The target is a DUF465 domain-containing protein from Alphaproteobacteria, possibly one domain of it. The site is mostly helical, mixing charged side chains with nonpolar patches, and ends in a short loop.

Target sequence: MTDERTQCLAHSRHYCADRLVEVKDEIARFQDESHALKAKLETAADEAALSLIRRRRRFLGRRLEELKAERAALATELEASTLQLSTPAKLPEATGVRQ

Starting antibody Fv: VH: EVQLVQSGAEVKKPGESLRISCKGSGYDFIYYYISWVRQMPGKGLEWMGRILPIDSNTNYSPSFQGHVTLSADKSISTAYLQWSSLKASDTAIYYCARRNPSPRLPRYSWGQGTLVTVSS VL: DIQMTQSPSSLSASVGDRVTITCRASQSVLMILNWYQQKPGKAPKLLIYAAIGLQSGVPSRFSGRLSGTDFTLTISSLQPEDFATYYCQQYLNPPYTFGQGTKVEIK

Predicted structure:
Amino acid sequence: MTDERTQCLAHSRHYCADRLVEVKDEIARFQDESHALKAKLETAADEAALSLIRRRRRFLGRRLEELKAERAALATELEASTLQLSTPAKLPEATGVRQ
Amino acid sequence: EVQLVQSGAEVKKPGESLRISCKGSGYDFIYYYISWVRQMPGKGLEWMGRILPIDSNTNYSPSFQGHVTLSADKSISTAYLQWSSLKASDTAIYYCARRNPSPRLPRYSWGQGTLVTVSS
Amino acid sequence: DIQMTQSPSSLSASVGDRVTITCRASQSVLMILNWYQQKPGKAPKLLIYAAIGLQSGVPSRFSGRLSGTDFTLTISSLQPEDFATYYCQQYLNPPYTFGQGTKVEIK
């Protein structure tokens, strides 16, 4: 594998790390919003207001499901990259002893 | 250029209230988290919390929850850190900081720090 | 909370020396780790992001590496301007904790 390919992998993992931070922030914000809207459902008396709140919460639920799936995929990629980038000295030593 | 400019040094007594500021420029202020970091004299950096100005979404470190309040004024692109009742142990330098998502900018911009001295 | 244990707390080295500072996370942080330099009276300055990414404008003598939850900052040839305190920070999960710091003194 060339130095260019290794640097491309490292650059791609910078993007994954940045995106994971963004996704986690979005999840936290949408969870907070959904929680606040649940509290409003318990106290609202206006049927029009209740309908809008329920619609927004359904949207947040779908969006959260998508974001959580993306978070899991990014975490899996970063976990694999952490292994790949951090194991050459340890893996060859252990393998070299057995080889 | 992204800049964070903090308010000037403060000398206060225990029990007094205080609000210090961090004004952001060179970016669209309301869409980015502002974090606050404490550094006590001779000590390391401590993350205090953050706020997203557009909706005031706020996270606090457990160590600071209930002791400080983070807020923002969107109309003047300014974030605030405030105490309702200062303690002598609040003596420290306080920094604001922002992560920049653009690869063309430094990944973080820091304010210059605000020294807060709380003594009798 | 994720604890960041940094070592050594201080070191003395000569200009030209190779310096290595380590930071251990109490649990996985998935490469979501920054290294900062702070000089007296100044705000911290980002050196390394995402464990291995060199911040624009930072000299190439600075590099980051990782092995599991162990992270290292290396200065390949110490310069007089590198006299400072260095901090790691995880930014995966709030609170976004810092290591205790490593003071680098020039002999």
């Amino acid at each position: 594998m060339t130095d260019e390919r290794t640097q491309c992998l490292a650059h791609s993992r910078h993007y994954c790390a940045d995106r994971l931070v963004e996704v986690k922030d979005e999840i936290a914000r949408f969870q907070d919003e959904s929680h606040a809207l649940k509290a409003k459902l318990e106290t609202a008396a206006d049927e029009a207001a209740l309908s809008l709140i329920r619609r927004r919460r359904r949207f947040l639920g779908r969006r959260l499901e998508e974001l959580k799936a993306e978070r899991a995929a990014l975490a899996t990629e970063l976990e694999a990259s952490t292994l790949q980038l951090s194991t050459p000295a340890k893996l060859p030593e252990a393998t070299g002893v057995r080889q | 250029e992204v800049q964070l400019v903090q308010s000037g040094a403060e000398v206060k007594k225990p029990g007094e209230s205080l609000r210090i500021s961090c004004k952001g420029s060179g970016y669209d202020f309301i869409y980015y988290y502002i974090s606050w970091v404490r550094q006590m004299p001779g000590k390391g950096l401590e993350w205090m919390g953050r706020i997203l100005p557009i909706d005031s979404n706020t996270n606090y470190s457990p160590s600071f929850q209930g002791h400080v309040t983070l807020s923002a004024d969107k109309s003047i692109s300014t974030a605030y850190l405030q105490w309702s009742s200062l303690k002598a142990s609040d003596t420290a330098i306080y920094y604001c900081a922002r992560r920049n998502p653009s690869p063309r900018l430094p990944r973080y911009s820091w304010g210059q720090g605000t020294l807060v001295t709380v003594s009798s | 909370d994720i604890q960041m244990t940094q070592s050594p707390s201080s070191l003395s080295a000569s200009v030209g020396d190779r310096v290595t500072i380590t930071c251990r996370a109490s649990q996985s942080v998935l490469m979501i780790l920054n290294w900062y330099q702070q000089k007296p009276g100044k705000a911290p300055k980002l050196l390394i992001y995402a464990a291995i990414g060199l911040q624009s404008g930072v000299p190439s003598r600075f590099s980051g590496r990782l092995s599991g939850t162990d992270f290292t900052l290396t200065i390949s040839s110490l310069q007089p301007e590198d006299f400072a305190t260095y901090y790691c920070q995880q930014y995966l999960n709030p609170p976004y904790t810092f290591g205790q710091g490593t003071k680098v003194e020039i002999k």

All structures and binding outcomes here are predictions, with no affinity measurements behind them. Numbering is sequential along each chain. Antibody residues are marked heavy or light, and unmarked residues are the target's. Each variant is compared with the reference, the best design so far.

The first variant changes heavy arginine 99 to lysine, light methionine 31 to phenylalanine and light leucine 92 to valine. The originals form a salt bridge with Asp18, pack on Arg13 and Leu85, and meet Lys24, respectively. The set is predicted to be severely damaging. No reliable pose emerges, although the charge and nonpolar character are conserved, so side-chain shape may matter.

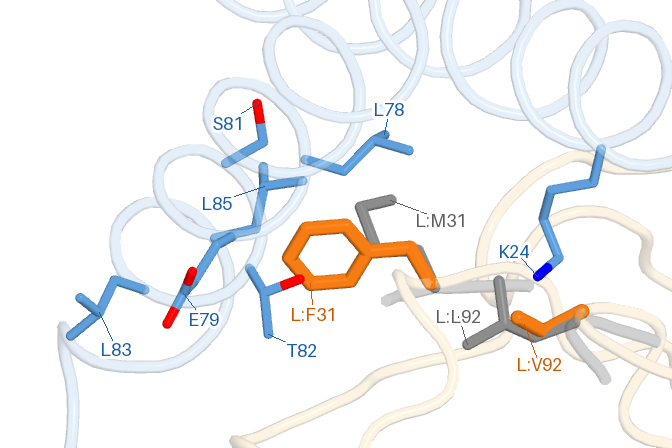
Light methionine 31 to phenylalanine and leucine 92 to valine near Leu85 and Lys24, with old side chains gray, new ones orange and target residues blue. Only one of the repeated predictions is pictured each time, with dashes for its possible hydrogen bonds; the description keeps to bonds found in a majority of the models.

Next come heavy leucine 52 to tyrosine and light leucine 30 to tyrosine. The first leucine rests on Arg29, the second on Ala75 and Glu79. By the model, this variant is more likely to bind, and it becomes the reference. Heavy Tyr52 stays on Arg29, which gains a hydrogen bond from heavy Tyr33, while light Met31 leaves Leu85. Light Tyr30 adds Leu20 and Leu78, suggesting that a ring covers this nonpolar patch better, though neither mutation is isolated.

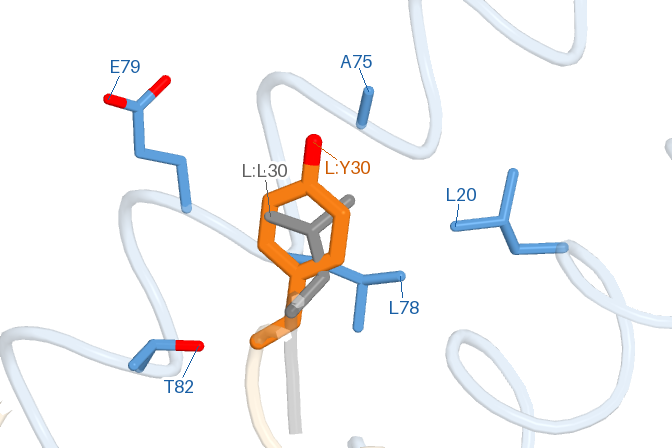
Light leucine 30 to tyrosine beside Leu20, Ala75, Leu78 and Glu79.

Light tyrosine 91 to tryptophan and light leucine 92 to aspartate replace side chains lying against Val21 and Lys24. Predicted binding falls sharply, and the complex is uncertain. The larger ring may crowd Val21, and a carboxylate may poorly replace packing along the lysine's hydrocarbon stem.

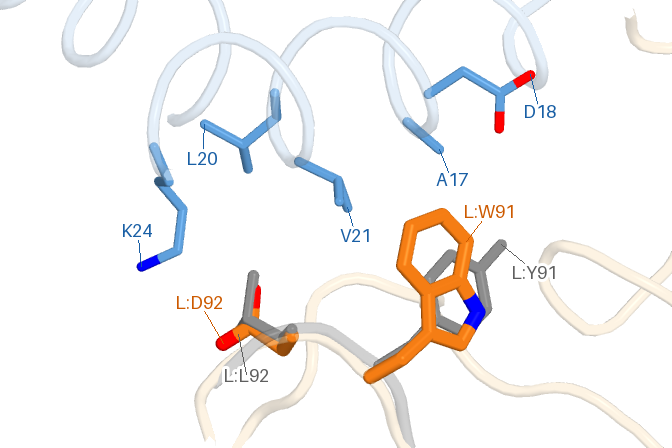
Light tyrosine 91 to tryptophan and leucine 92 to aspartate near Val21 and Lys24.

Light tyrosine 49 to glycine, isoleucine 52 to asparagine and tyrosine 91 to arginine alter contacts with His14, Leu85 and Val21, respectively. The model finds binding far less likely and cannot place the antibody reliably. Each mutation removes a ring or nonpolar side chain, so lost packing is a plausible cause.

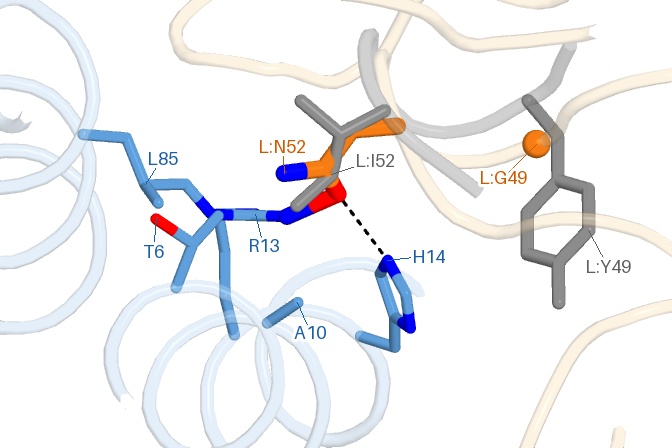
Light isoleucine 52 to asparagine and tyrosine 49 to glycine near Leu85 and His14.

The next variant changes heavy tyrosine 33 to phenylalanine, arginine 50 to aspartate and arginine 107 to isoleucine. The tyrosine touches Asp25 and hydrogen-bonds to Arg29, and the arginines pair with Asp25 and Asp18. The predicted damage is large, with no dependable pose. The mutations remove a hydroxyl and two positive charges, and the new aspartate could repel Asp25.

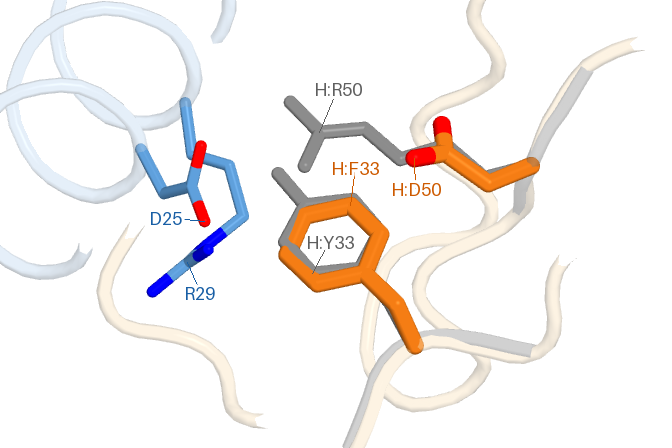
Heavy tyrosine 33 to phenylalanine and arginine 50 to aspartate near Asp25 and Arg29.

Light isoleucine 32 to leucine and light leucine 92 to methionine change the residues covering Ala17 and Val21, and Lys24, respectively. Binding becomes much less likely in the model. Without a trustworthy structure, contacts cannot explain why such mild substitutions cost so much.

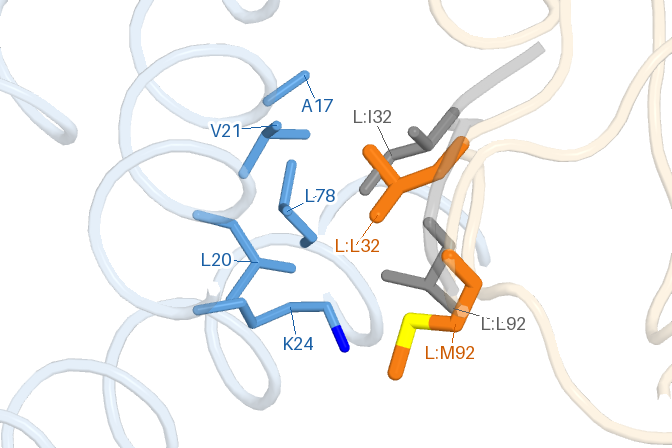
Light isoleucine 32 to leucine and leucine 92 to methionine near Ala17, Val21 and Lys24.

Heavy tyrosine 52 to glutamate and heavy aspartate 55 to tyrosine join light tyrosine 91 to phenylalanine. The first residue packs on Arg29, the second grazes it, and the third sits on Val21. This combination is predicted to be highly damaging. Its pose is unresolved, and offering Arg29 a glutamate does not rescue the set.

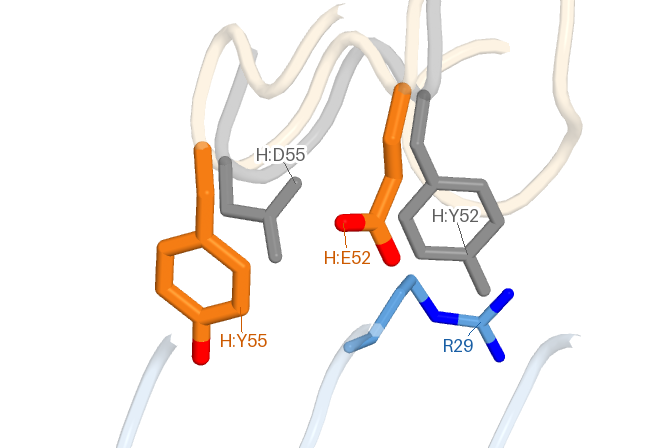
Heavy tyrosine 52 to glutamate and aspartate 55 to tyrosine around Arg29.

Heavy tyrosine 33 to isoleucine and light leucine 92 to glutamate replace the contact with Asp25 and Arg29 and the packing on Lys24. The variant is far less likely to bind, by the model, and has no settled placement. Isoleucine cannot supply the tyrosine's hydrogen bond, which may contribute.

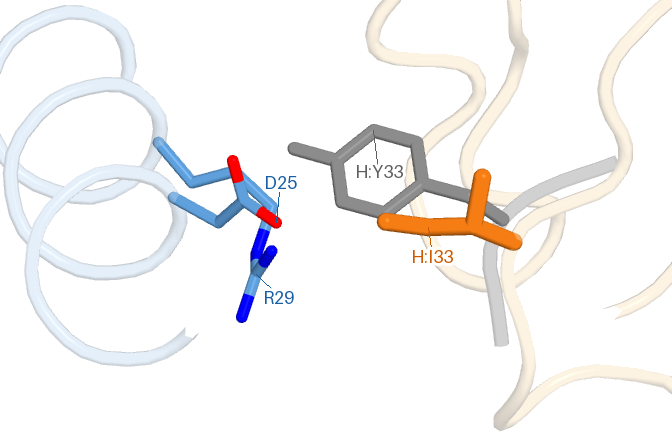
Heavy tyrosine 33 to isoleucine beside Asp25 and Arg29.

Heavy tyrosine 52 to leucine and light tyrosine 30 to leucine restore the starting residues, alongside light methionine 31 to leucine. In the reference, the tyrosines cover Arg29 and the Leu20 patch, and the methionine touches Leu78, Ser81 and Thr82. The change is predicted to be damaging. Light Leu30 loses Leu20 and Ala75, light Leu31 keeps only Leu78, and heavy Tyr33 releases Arg29. A regained salt bridge from heavy Asp55 to Arg29 apparently does not compensate.

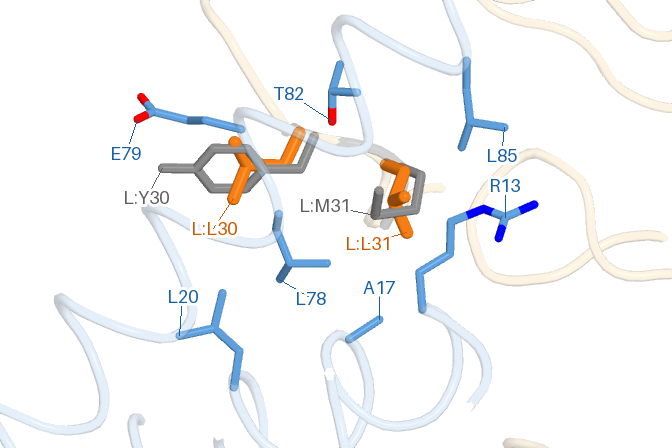
Light tyrosine 30 to leucine and methionine 31 to leucine near Leu20, Leu78 and Thr82.

Heavy aspartate 28 to serine and heavy arginine 104 to glycine affect residues with no lasting target contact. They come with light methionine 31 to isoleucine, at the position touching Leu78, Ser81 and Thr82. The model rates the set advantageous, making it the reference. Light Ile31 packs on Arg13, Leu78 and Thr82. Its branched shape may fit well between the helices, but the heavy mutations, still out of contact, could act indirectly.

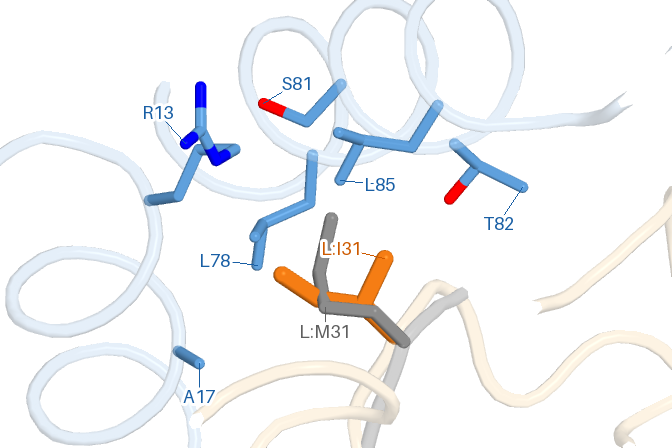
Light methionine 31 to isoleucine among Arg13, Leu78 and Thr82.

Heavy tyrosine 52 to aspartate, heavy arginine 107 to leucine and light isoleucine 52 to leucine change the partners of Arg29, Asp18 and Leu85, in that order. The predicted chance of binding drops steeply, leaving no credible pose. Losing the Asp18 salt bridge and the ring on Arg29 could both matter.

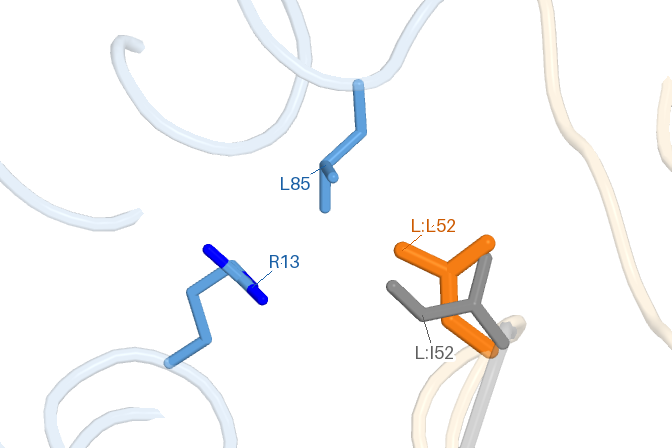
Light isoleucine 52 to leucine near Arg13 and Leu85.

Light glycine 53 to asparagine and light tyrosine 96 to arginine replace residues that only brush His14 and Asp25. This pair is predicted to be advantageous and is carried forward as the reference. Light Asn53 remains marginal, but light Arg96 forms a salt bridge with Asp25, and light Ile31 gains Ala17. The added charge pair is the likeliest explanation, though it is not tested alone.

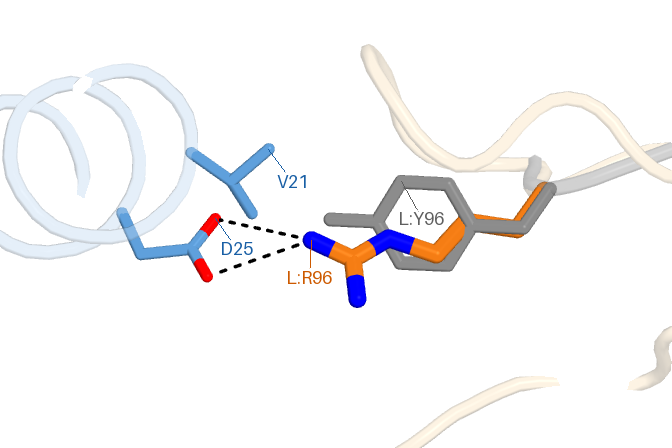
Light tyrosine 96 to arginine near Val21 and Asp25.

Heavy arginine 50 to leucine, light tyrosine 49 to isoleucine and light leucine 92 to glycine follow. The originals pair with Asp25, lie on His14, and cover Leu20 and Lys24, respectively. By the model, binding is much less likely. No convincing complex forms, perhaps because three separate areas lose support together.

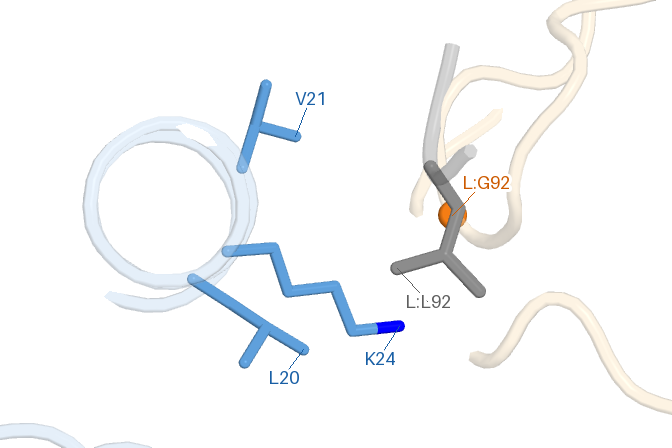
Light leucine 92 to glycine near Leu20, Val21 and Lys24.

Light tyrosine 30 to leucine and light isoleucine 32 to tyrosine alter the cover over the Leu20 patch and over Ala17 and Val21. The prediction is severe damage, with the pose undetermined. Light Leu30 allowed a pose in earlier designs, so suspicion falls on the ring crowding light position 32.

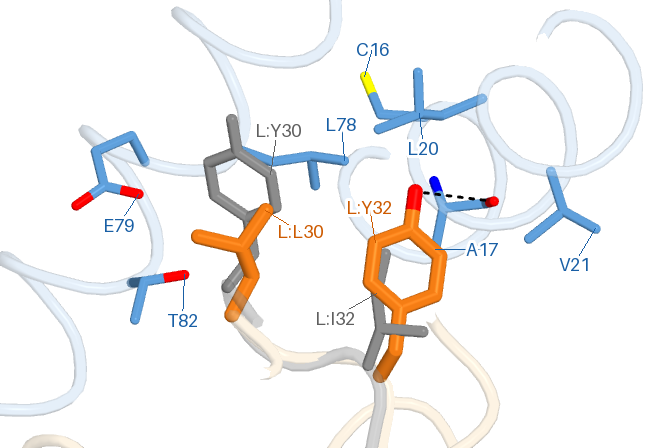
Light isoleucine 32 to tyrosine and tyrosine 30 to leucine near Ala17, Leu20, Val21 and Leu78.

Light tyrosine 30 to asparagine and light arginine 96 to tyrosine replace the ring on the Leu20 patch and a salt bridge to Asp25. The model considers this variant less likely to bind. Light Asn30 retains Leu78 and hydrogen-bonds to Thr82, while light Tyr96 scarcely reaches Asp25. Light Asn53 gains packing on His14, but backbone hydrogen bonds to Ser86 and Thr87 disappear. The new contacts seem too little to offset the losses.

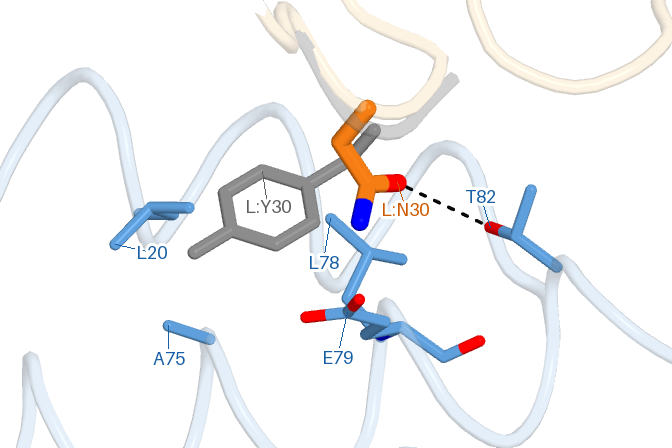
Light tyrosine 30 to asparagine near Leu20, Leu78 and Thr82.

Heavy tyrosine 33 to tryptophan and light isoleucine 32 to phenylalanine enlarge the residues against Asp25 and Arg29, and against Ala17 and Val21. Together they are predicted to be very damaging, and no pose is well supported. Crowding or a lost hydrogen bond to Arg29 could be responsible.

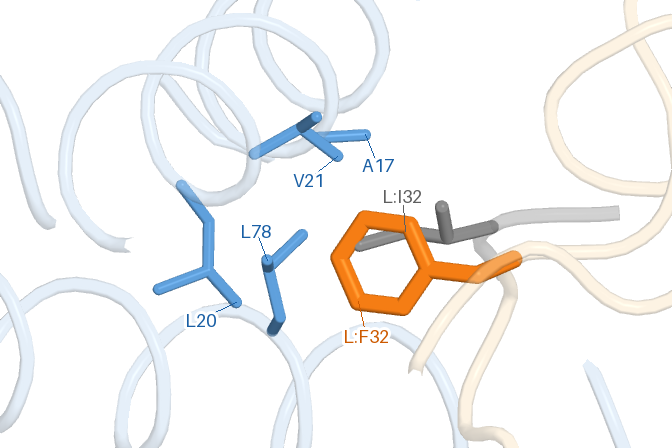
Light isoleucine 32 to phenylalanine near Ala17 and Val21.

Heavy arginine 50 to phenylalanine and light arginine 96 to methionine replace both salt-bridge partners of Asp25. Binding is less likely, by the model. The pose shifts, with heavy Phe50 hardly meeting Asp25 and light Met96 making no stable contact. Heavy Arg99 abandons Asp18 to pair with Asp25, suggesting that this carboxylate favors a positive neighbor.

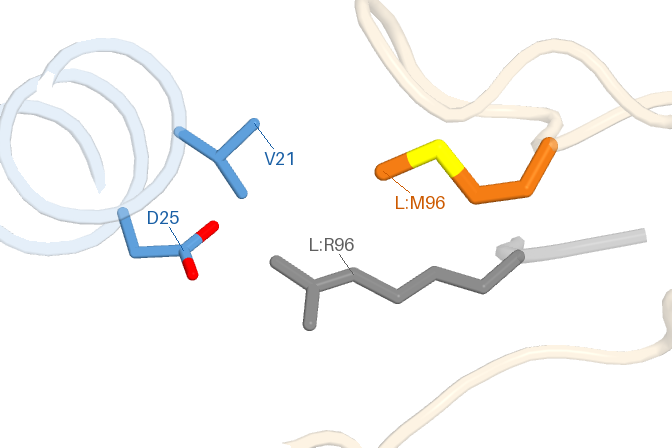
Light arginine 96 to methionine near Val21 and Asp25.

The best design is the reference that acquired light Asn53 and Arg96. It also carries heavy Ser28, Tyr52 and Gly104 and light Tyr30 and Ile31. It is predicted to be far more likely to bind than the start, with a confidently modelled interface.

Final design: VH: EVQLVQSGAEVKKPGESLRISCKGSGYSFIYYYISWVRQMPGKGLEWMGRIYPIDSNTNYSPSFQGHVTLSADKSISTAYLQWSSLKASDTAIYYCARRNPSPGLPRYSWGQGTLVTVSS VL: DIQMTQSPSSLSASVGDRVTITCRASQSVYIILNWYQQKPGKAPKLLIYAAINLQSGVPSRFSGRLSGTDFTLTISSLQPEDFATYYCQQYLNPPRTFGQGTKVEIK

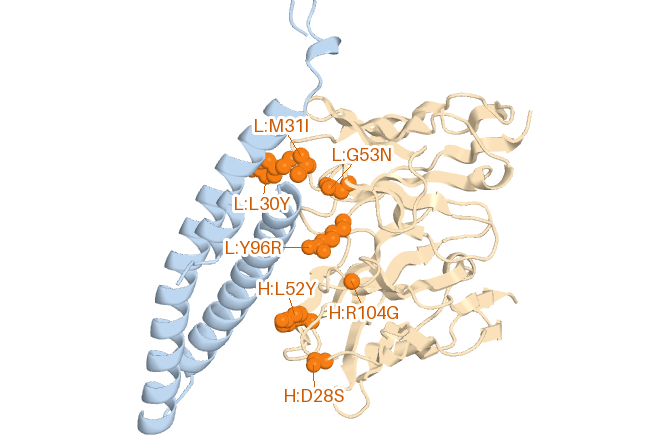
The final complex, with the target pale blue, the antibody pale orange and side chains that differ from the start as orange spheres.

The predictions favor arginines facing the target's aspartates: heavy Arg99 and Arg107 at Asp18, and heavy Arg50 and light Arg96 at Asp25. Arg29 is served by heavy Tyr52 packing and a heavy Tyr33 hydrogen bond, with heavy Asn57 reaching Asp32.

Elsewhere, they favor fitted packing: a light Tyr30 ring across Leu20, Ala75, Leu78 and Glu79, and branched light Ile31 and Ile32 around Ala17. Light Tyr91 covers Val21, light Leu92 lies along Leu20 and Lys24, light Tyr49 meets His14, and light Ile52 and Leu66 rest on Leu85.

They disfavor removing those arginines, placing rings at light position 32, changing heavy Tyr33 or light Tyr91 or Leu92, and trading packing on Lys24 or Arg29 for acidic side chains. Because every variant combines mutations, these preferences remain inferences about individual positions.